Designing a minibinder for a molybdopterin synthase sulfur carrier

A glycine ends the chain of the target, the molybdopterin synthase sulfur carrier subunit from Cellvibrionales, and in this protein family it is the residue that carries sulfur. The binding site takes in this tail and the neighboring strands and loops. All structures and binding outcomes here are computed, not measured.

Target sequence: MSKVRLKFFGYLSDLSEEVPTVLTAKTPIHIRSKLAIKFPELACELHSPSILLAVNKVIVQWDEPLVAGDEVAFLPPVTGG

Starting binder, 67 residues: SNVTQEELDFYLEILARLERKLRNGEYKRMSPALARSLLKIARRYKKGLKAQLAEQELERRANGQHQ

The two are predicted to dock like this:
Amino acid sequence: MSKVRLKFFGYLSDLSEEVPTVLTAKTPIHIRSKLAIKFPELACELHSPSILLAVNKVIVQWDEPLVAGDEVAFLPPVTGG
Amino acid sequence: SNVTQEELDFYLEILARLERKLRNGEYKRMSPALARSLLKIARRYKKGLKAQLAEQELERRANGQHQ
């Protein structure tokens, strides 16, 4: 399990105001599962297939193995814009 | 929360990396069709961010804040 930094963009930023900026996890799936405990609305939104998932600015799949110091970004779609 | 230049820069970097990987066939575990779909989504987000930042820049110039 690796200590990683979390970044939430767009409307996800509003849902993540109290989420720690650092979290220990194995994969982005694990991050989402951990968030579901205290932040269920945010975790629900992260299941949307329209969310872009990037690790160190590279789009990856949700099972990407994480390493310490990774930056994990969750980027929602921009509808209507 | 406000859209920032940092957000736009983040999307530009992601787009550049994705385009390079598609061109080189380096996107393991992801089909080219899926990668193109993700690129389309990212471009929509970038368009919205760019429009918002352009409005902010025009306001700054009208207020004489640029140097």
């Amino acid at each position: 399990m690796s200590k990683v930094r979390l970044k939430f963009f767009g409307y996800l930023s509003d849902l993540s105001e109290e989420v720690p900026t650092v979290l220990t996890a194995k994969t982005p799936i694990h991050i989402r599962s951990k968030l579901a405990i205290k932040f269920p609305e945010l975790a629900c939104e992260l299941h949307s297939p329209s969310i872009l998932l990037a690790v160190n600015k590279v789009i990856v799949q949700w099972d990407e193995p994480l390493v310490a110091g990774d930056e994990v970004a969750f980027l929602p779609p921009v509808t209507g814009g | 929360s406000n859209v920032t230049q940092e957000e736009l820069d983040f999307y530009l970097e992601i787009l550049a990396r994705l385009e390079r990987k598609l061109r080189n066939g380096e996107y393991k575990r992801m089909s080219p069709a899926l990668a193109r779909s993700l690129l389309k989504i990212a471009r929509r987000y970038k368009k919205g961010l760019k429009a918002q930042l352009a409005e902010q820049e025009l306001e700054r110039r009208a207020n004489g804040q640029h140097q």

The binder's first helix initially lies across target Phe9, Lys57 and Leu75, while its second reaches target Leu52, Ile59 and the tail. Every edit is made to the binder, and each design is compared with the reference, the best design so far.

Suppose we introduce Ile14→Thr + Leu38→Lys. What happens to binding?

Result: Predicted binding increases, and this design becomes the reference. In the first helix, the smaller threonine keeps isoleucine's contact with target Lys57 but gives up target Ala54, Ile59 and Leu75. In the second, lysine meets target Ile59 as leucine did. Binder Arg29 gains a hydrogen bond to the backbone of target Asp63. Neither edit can be credited alone.

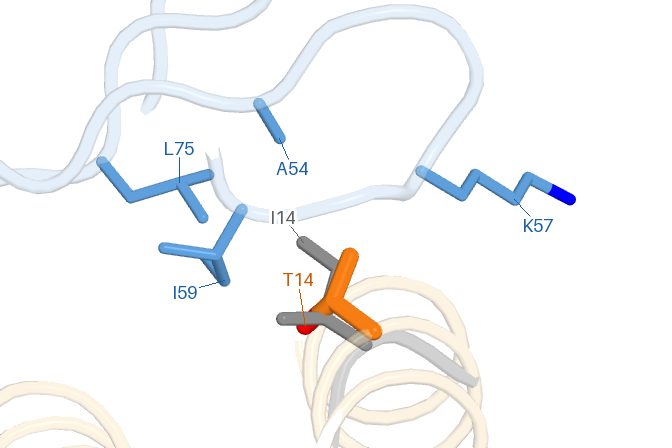
Ile14→Thr, with the old side chain gray, the new one orange, and target Ala54, Lys57, Ile59 and Leu75 blue. Each close-up shows one of several predicted models, with close polar atoms joined by dashes; a bond that most other predictions lack is treated as absent in the text.

Is Thr14→Asn tolerated without loss of affinity?

Result: No, predicted affinity falls sharply. Threonine rests against target Lys57, whereas the asparagine design has no reliable bound position. A longer, more polar side chain may fit poorly beside this largely hydrophobic patch.

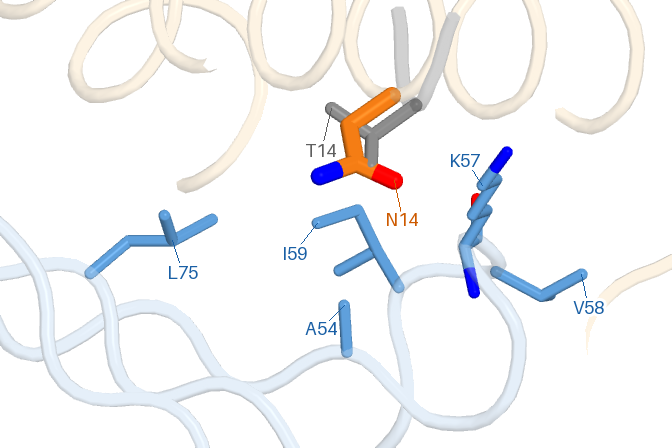
Thr14→Asn beside target Ala54, Lys57 and Ile59.

In what direction, if any, would Tyr11→Arg + Tyr45→Phe move binding?

Result: Predicted binding stays about level, and the reference stands. Arginine preserves tyrosine's contact with target Leu75 and its hydrogen bond to the backbone of target Pro76, and also reaches target Val78. Phenylalanine, lacking a hydroxyl, loses the bond to target Ser50 but stays against target Leu52, Pro76 and Pro77.

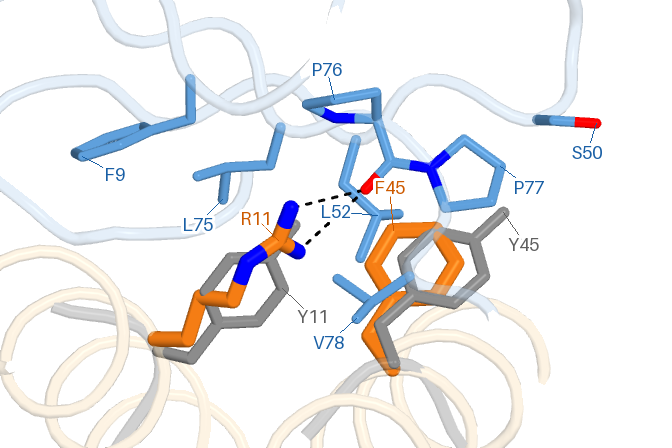
Tyr11→Arg + Tyr45→Phe with target Ser50, Leu52, Leu75 and Pro76.

What happens to binding if we introduce Gln52→Phe?

Result: Predicted binding decreases. Glutamine in the second helix lies against target Val78, while the ring only grazes target Gly81. The added hydrophobic surface seems to find little to cover.

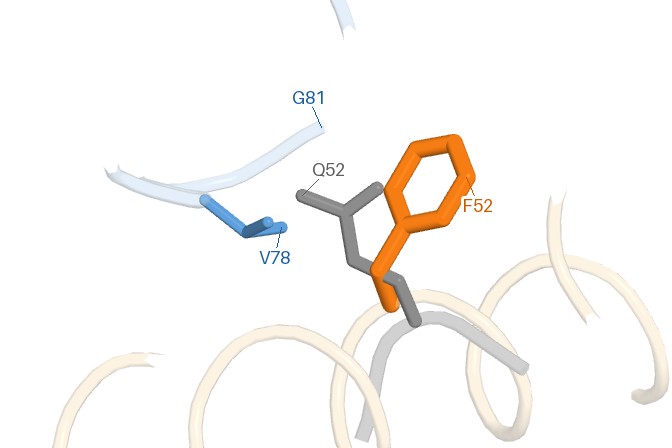
Gln52→Phe near target Val78 and Gly81.

Can the binder take Ile41→Met without losing affinity?

Result: Yes, predicted affinity even improves, making this the reference. Methionine in the second helix keeps the contact with target Leu52 and adds target Ser50, plausibly through its longer, flexible chain. Binder Lys38 now also meets target Leu52, and binder Gln52 hydrogen-bonds to the backbone of target Thr79.

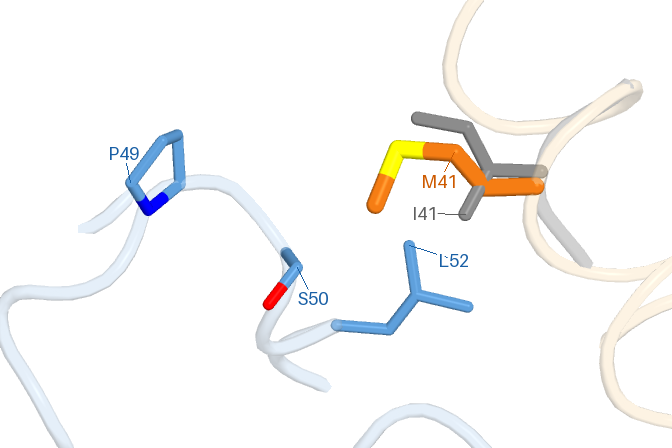
Ile41→Met beside target Pro49, Ser50 and Leu52.

Which way, if any, would Phe10→Val + Tyr11→Glu move binding?

Result: Steeply downward in the prediction, with no dependable pose. The original rings together cover target Phe9, Ala73 and Leu75, among others. Shrinking one and making the other acidic probably removes much of that cover, though the effects cannot be separated.

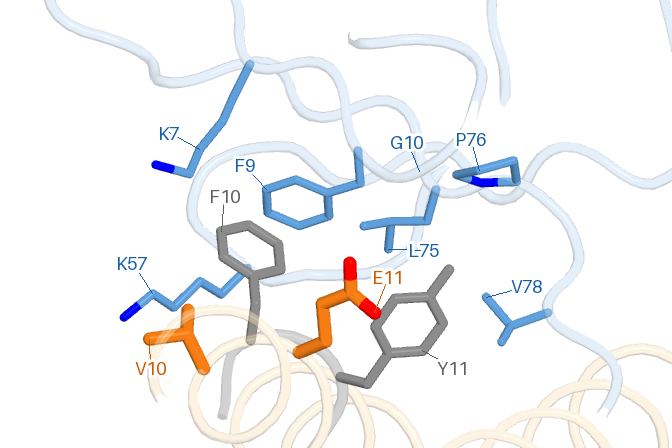
Phe10→Val + Tyr11→Glu laid onto the reference pose, with target Phe9, Lys57, Leu75 and Pro76.

Suppose we introduce Ala42→Phe. How does binding respond?

Result: Modelled binding weakens. Alanine in the second helix hardly reaches target Leu52, while phenylalanine engages target Leu52, Ile59 and Leu75. However, binder Phe10 loses target Glu71, and binder Gln52 loses its bond to target Thr79. The ring may make room for itself by shifting the binder.

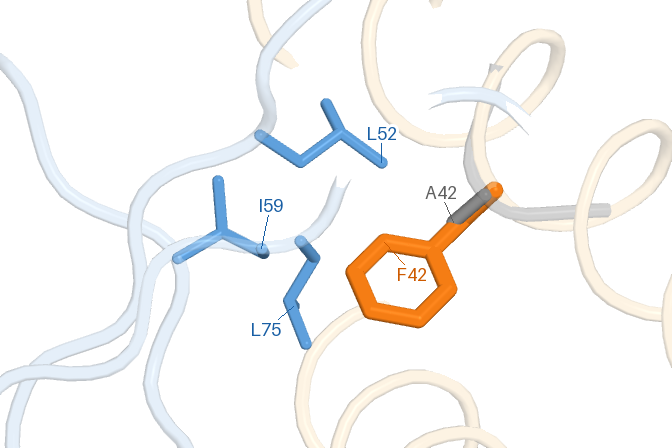
Ala42→Phe with target Leu52, Ile59 and Leu75.

Is Thr14→Tyr + Met30→Asn tolerated without loss of affinity?

Result: No, computed affinity drops greatly, and the binder's placement becomes uncertain. In the reference, threonine sits against target Lys57 and Ile59, and the loop methionine against target Ile59 and Val60. Crowding by tyrosine, loss of methionine's hydrophobic contact, or both could be responsible.

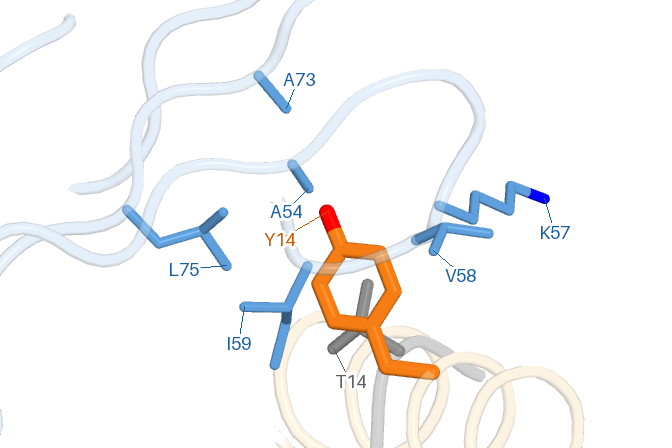
Thr14→Tyr among target Ala54, Lys57, Ile59 and Leu75.

In what direction, if any, would Thr14→Val + Met41→Ala move binding?

Result: Far downward, as predicted here. Valine, close to threonine in shape, retains target Lys57 and Ile59. Alanine loses target Ser50 and only brushes target Leu52, which binder Lys38 also leaves. The contacts point toward the alanine, but this pair does not isolate it.

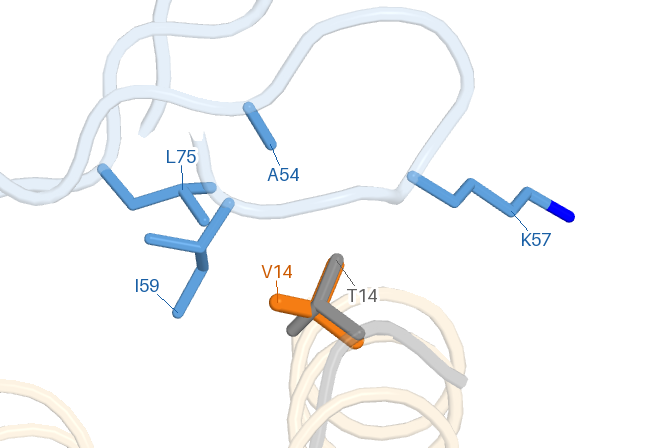
Thr14→Val beside target Ala54, Lys57, Ile59 and Leu75.

What happens to binding with Met41→Trp + Ala51→Asn?

Result: Predicted binding decreases sharply, and no trustworthy complex emerges. Methionine lies against target Ser50 and Leu52 in the reference, and alanine against target Gly80. Both replacements are larger, so either might crowd the second helix away.

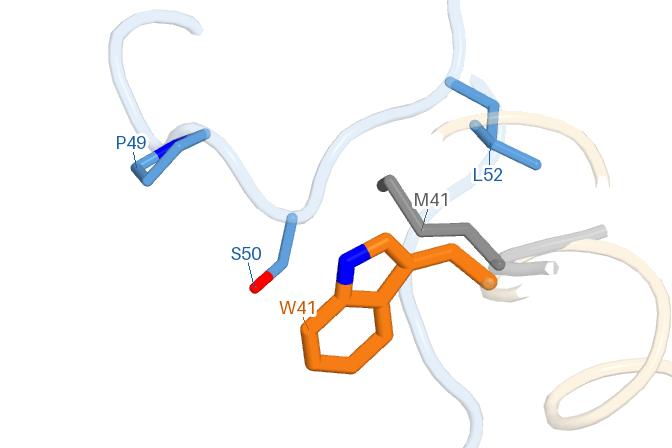
Met41→Trp near target Pro49, Ser50 and Leu52.

Is Tyr11→Ala tolerated without loss of affinity?

Result: No, much of the predicted affinity is lost. Tyrosine covers target Leu75 and hydrogen-bonds to the backbone of target Pro76, while alanine makes no lasting contact. Together with the arginine design, this suggests a need for both reach and a hydrogen-bond donor.

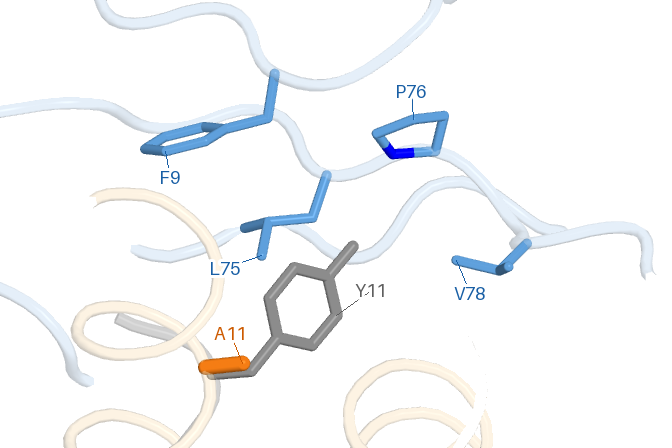
Tyr11→Ala with target Phe9, Leu75, Pro76 and Val78.

Which way, if any, would Glu6→Tyr move binding?

Result: Neither way; computed binding is about the same, and the reference stays. This first-helix position trades a salt bridge with target Lys7 for a hydrogen bond to it and contact with target Lys7 and Phe9. The exchange appears roughly even.

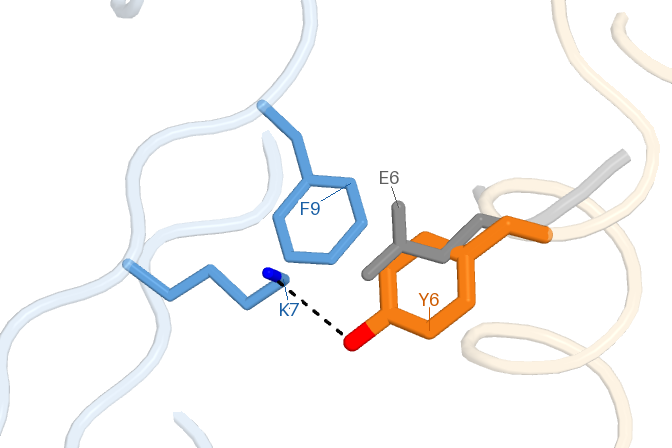
Glu6→Tyr beside target Lys7 and Phe9.

Suppose we introduce Met41→Ala alone. What happens to binding?

Result: Predicted binding falls steeply, leaving no reliable pose. A methyl group presumably cannot replace methionine's reach to target Ser50 and Leu52. This edit suffices for a large loss, so the earlier pairing says little against valine at binder position 14.

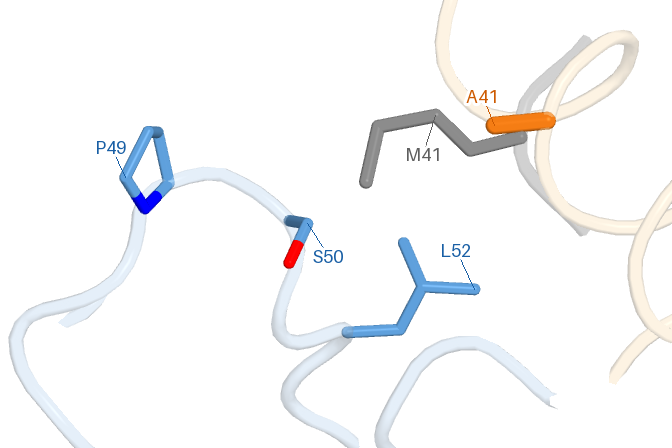
Met41→Ala with target Pro49, Ser50 and Leu52.

Can the binder take Lys38→Glu without losing affinity?

Result: No, modelled affinity is far lower. Glutamate keeps lysine's contact with target Ile59 but loses target Leu52, and binder Gln52 loses its bond to target Thr79. Shorter reach may matter, as may the reversed charge, although neither side chain shows a charged partner.

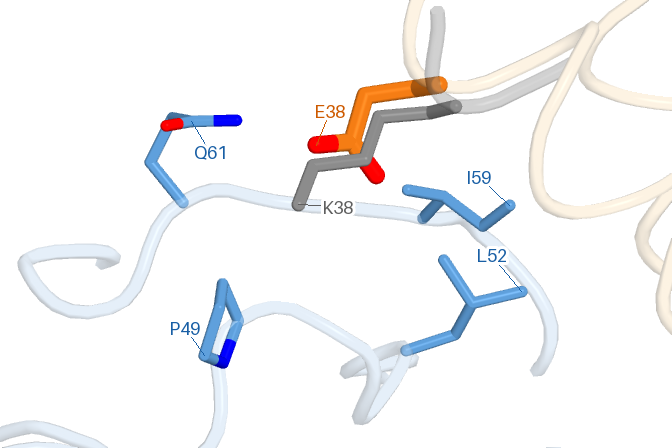
Lys38→Glu among target Pro49, Leu52, Ile59 and Gln61.

In what direction, if any, would Phe10→Tyr move binding?

Result: Predicted binding stays roughly put, so phenylalanine is retained. Tyrosine keeps most of the ring's contacts, hydrogen-bonds to target Glu71 and reaches target Lys7, but leaves target Leu75. The polar gain may simply offset the hydrophobic loss.

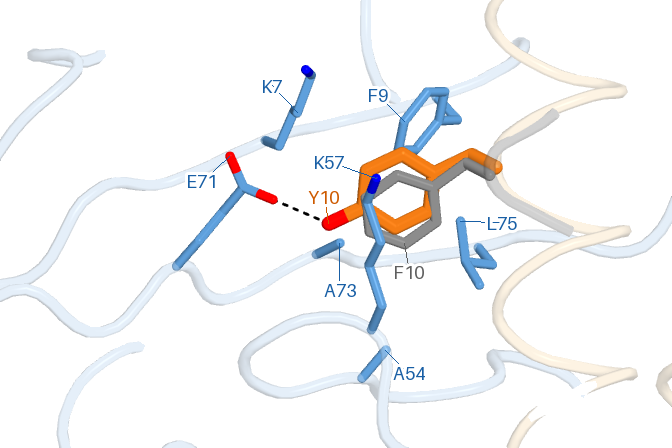
Phe10→Tyr with target Lys7, Phe9, Glu71 and Leu75.

How does binding respond to Phe10→Gln + Thr14→Asp?

Result: Computed binding decreases greatly, and the binder cannot be placed with confidence. The pair removes the ring against target Phe9, Ala73 and Leu75 and puts a charge where threonine meets target Ile59. Burying either polar group could be costly.

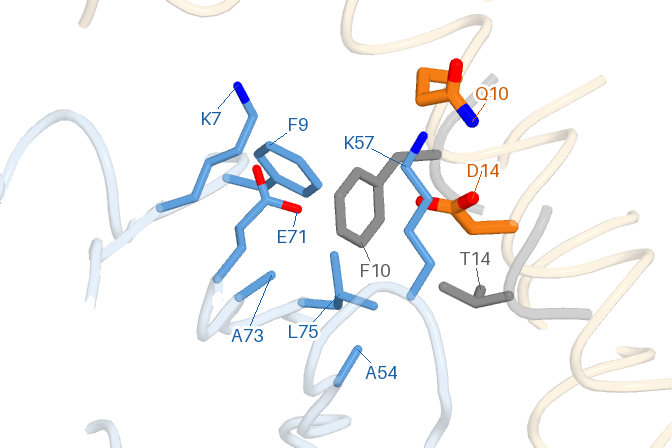
Phe10→Gln + Thr14→Asp laid onto the reference pose, with target Phe9, Lys57, Ala73 and Leu75.

Is Tyr11→Trp tolerated without loss of affinity?

Result: No, predicted affinity declines. Tryptophan spreads over more surface, including target Phe9, Leu52, Ile59 and Leu75, but forfeits the hydrogen bond to target Pro76. Binder Phe10 also loses target Glu71 and Leu75. The broader contact apparently does not repay these losses.

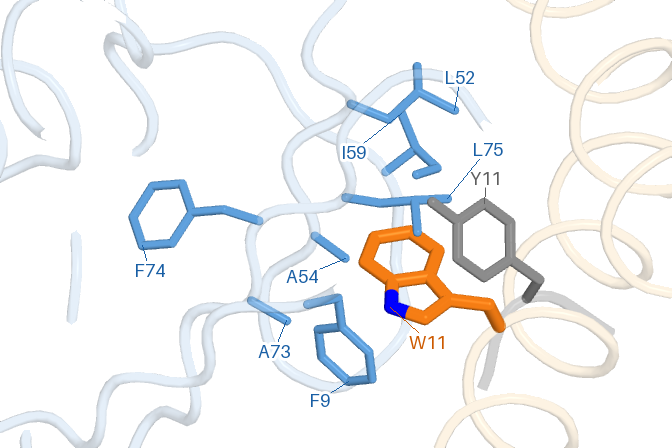
Tyr11→Trp among target Phe9, Leu52, Ile59 and Leu75.

Which way, if any, would Leu18→Ser move binding?

Result: Strongly upward in the prediction, and this becomes the reference. Leucine in the first helix only skims target Ile59, while serine settles against it and hydrogen-bonds to its backbone. Binder Arg17 gains a bond to the backbone of target Asn56, despite lying near the like charge of target Lys57. A small hydroxyl side chain probably lets the helix sit closer to this loop.

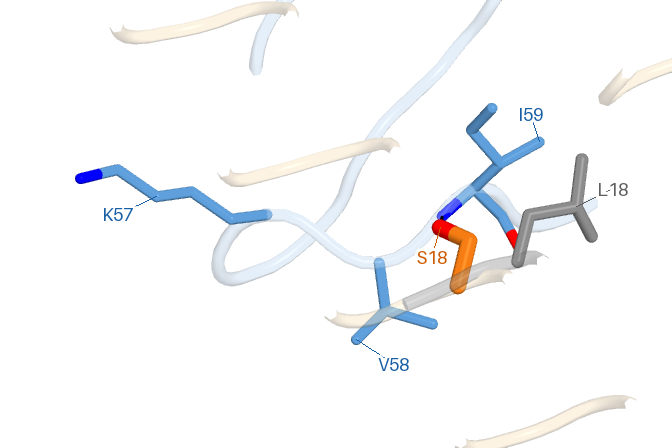
Leu18→Ser beside target Lys57, Val58 and Ile59.

Suppose we introduce Thr14→Gln. What happens to binding?

Result: Predicted binding drops sharply, with no dependable bound arrangement. Threonine fits against target Lys57 and Ile59, and glutamine, like asparagine, may be too long and polar for that space.

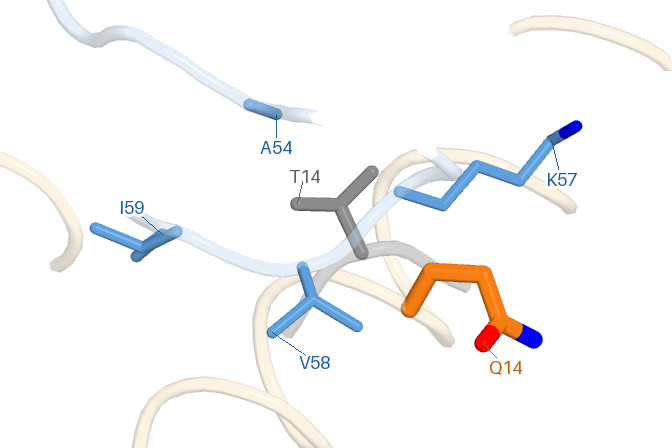
Thr14→Gln near target Ala54, Lys57, Val58 and Ile59.

The best design overall carries Ile14→Thr + Leu18→Ser + Leu38→Lys + Ile41→Met. It is predicted to bind far better than the start, and its interface is modelled with confidence.

Final sequence: SNVTQEELDFYLETLARSERKLRNGEYKRMSPALARSKLKMARRYKKGLKAQLAEQELERRANGQHQ

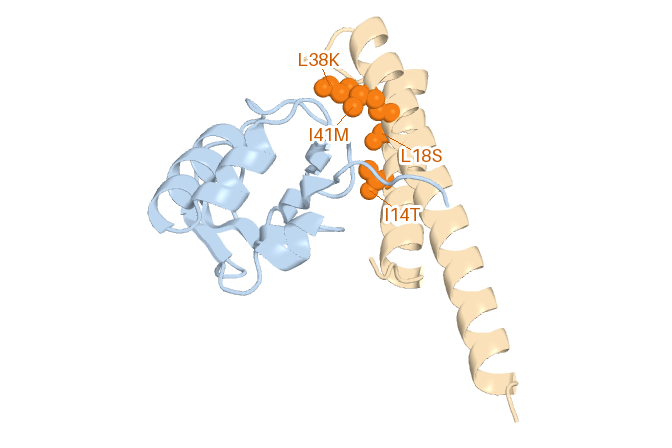
The final complex, with the target pale blue, the binder pale orange, and side chains that differ from the start as orange spheres.

In the binder's first helix, the predictions favor an aromatic ring at position 10, phenylalanine or tyrosine, against target Phe9 and Ala73. Binder position 11 suits a long side chain that covers target Leu75 and donates a hydrogen bond to the backbone of target Pro76, as tyrosine does and arginine does in a paired design. Along the target loop holding Lys57 and Ile59, they favor compact binder residues: threonine at 14 and a backbone-bonding serine at 18.

In the binder's second helix, they favor methionine at 41 and lysine over glutamate at 38, both against target Leu52. The best design also keeps a ring at binder position 45 against target Pro76 and Pro77, binder Gln52 along the tail, and binder Arg29 paired with target Asp63 and Glu64.

The predictions argue against alanine at binder positions 11 and 41, amide side chains at 14, tryptophan at 11, and phenylalanine at 42 or 52. On this target, they reward side chains that fit the space and bond to exposed backbone more than bulky ones that merely touch more surface.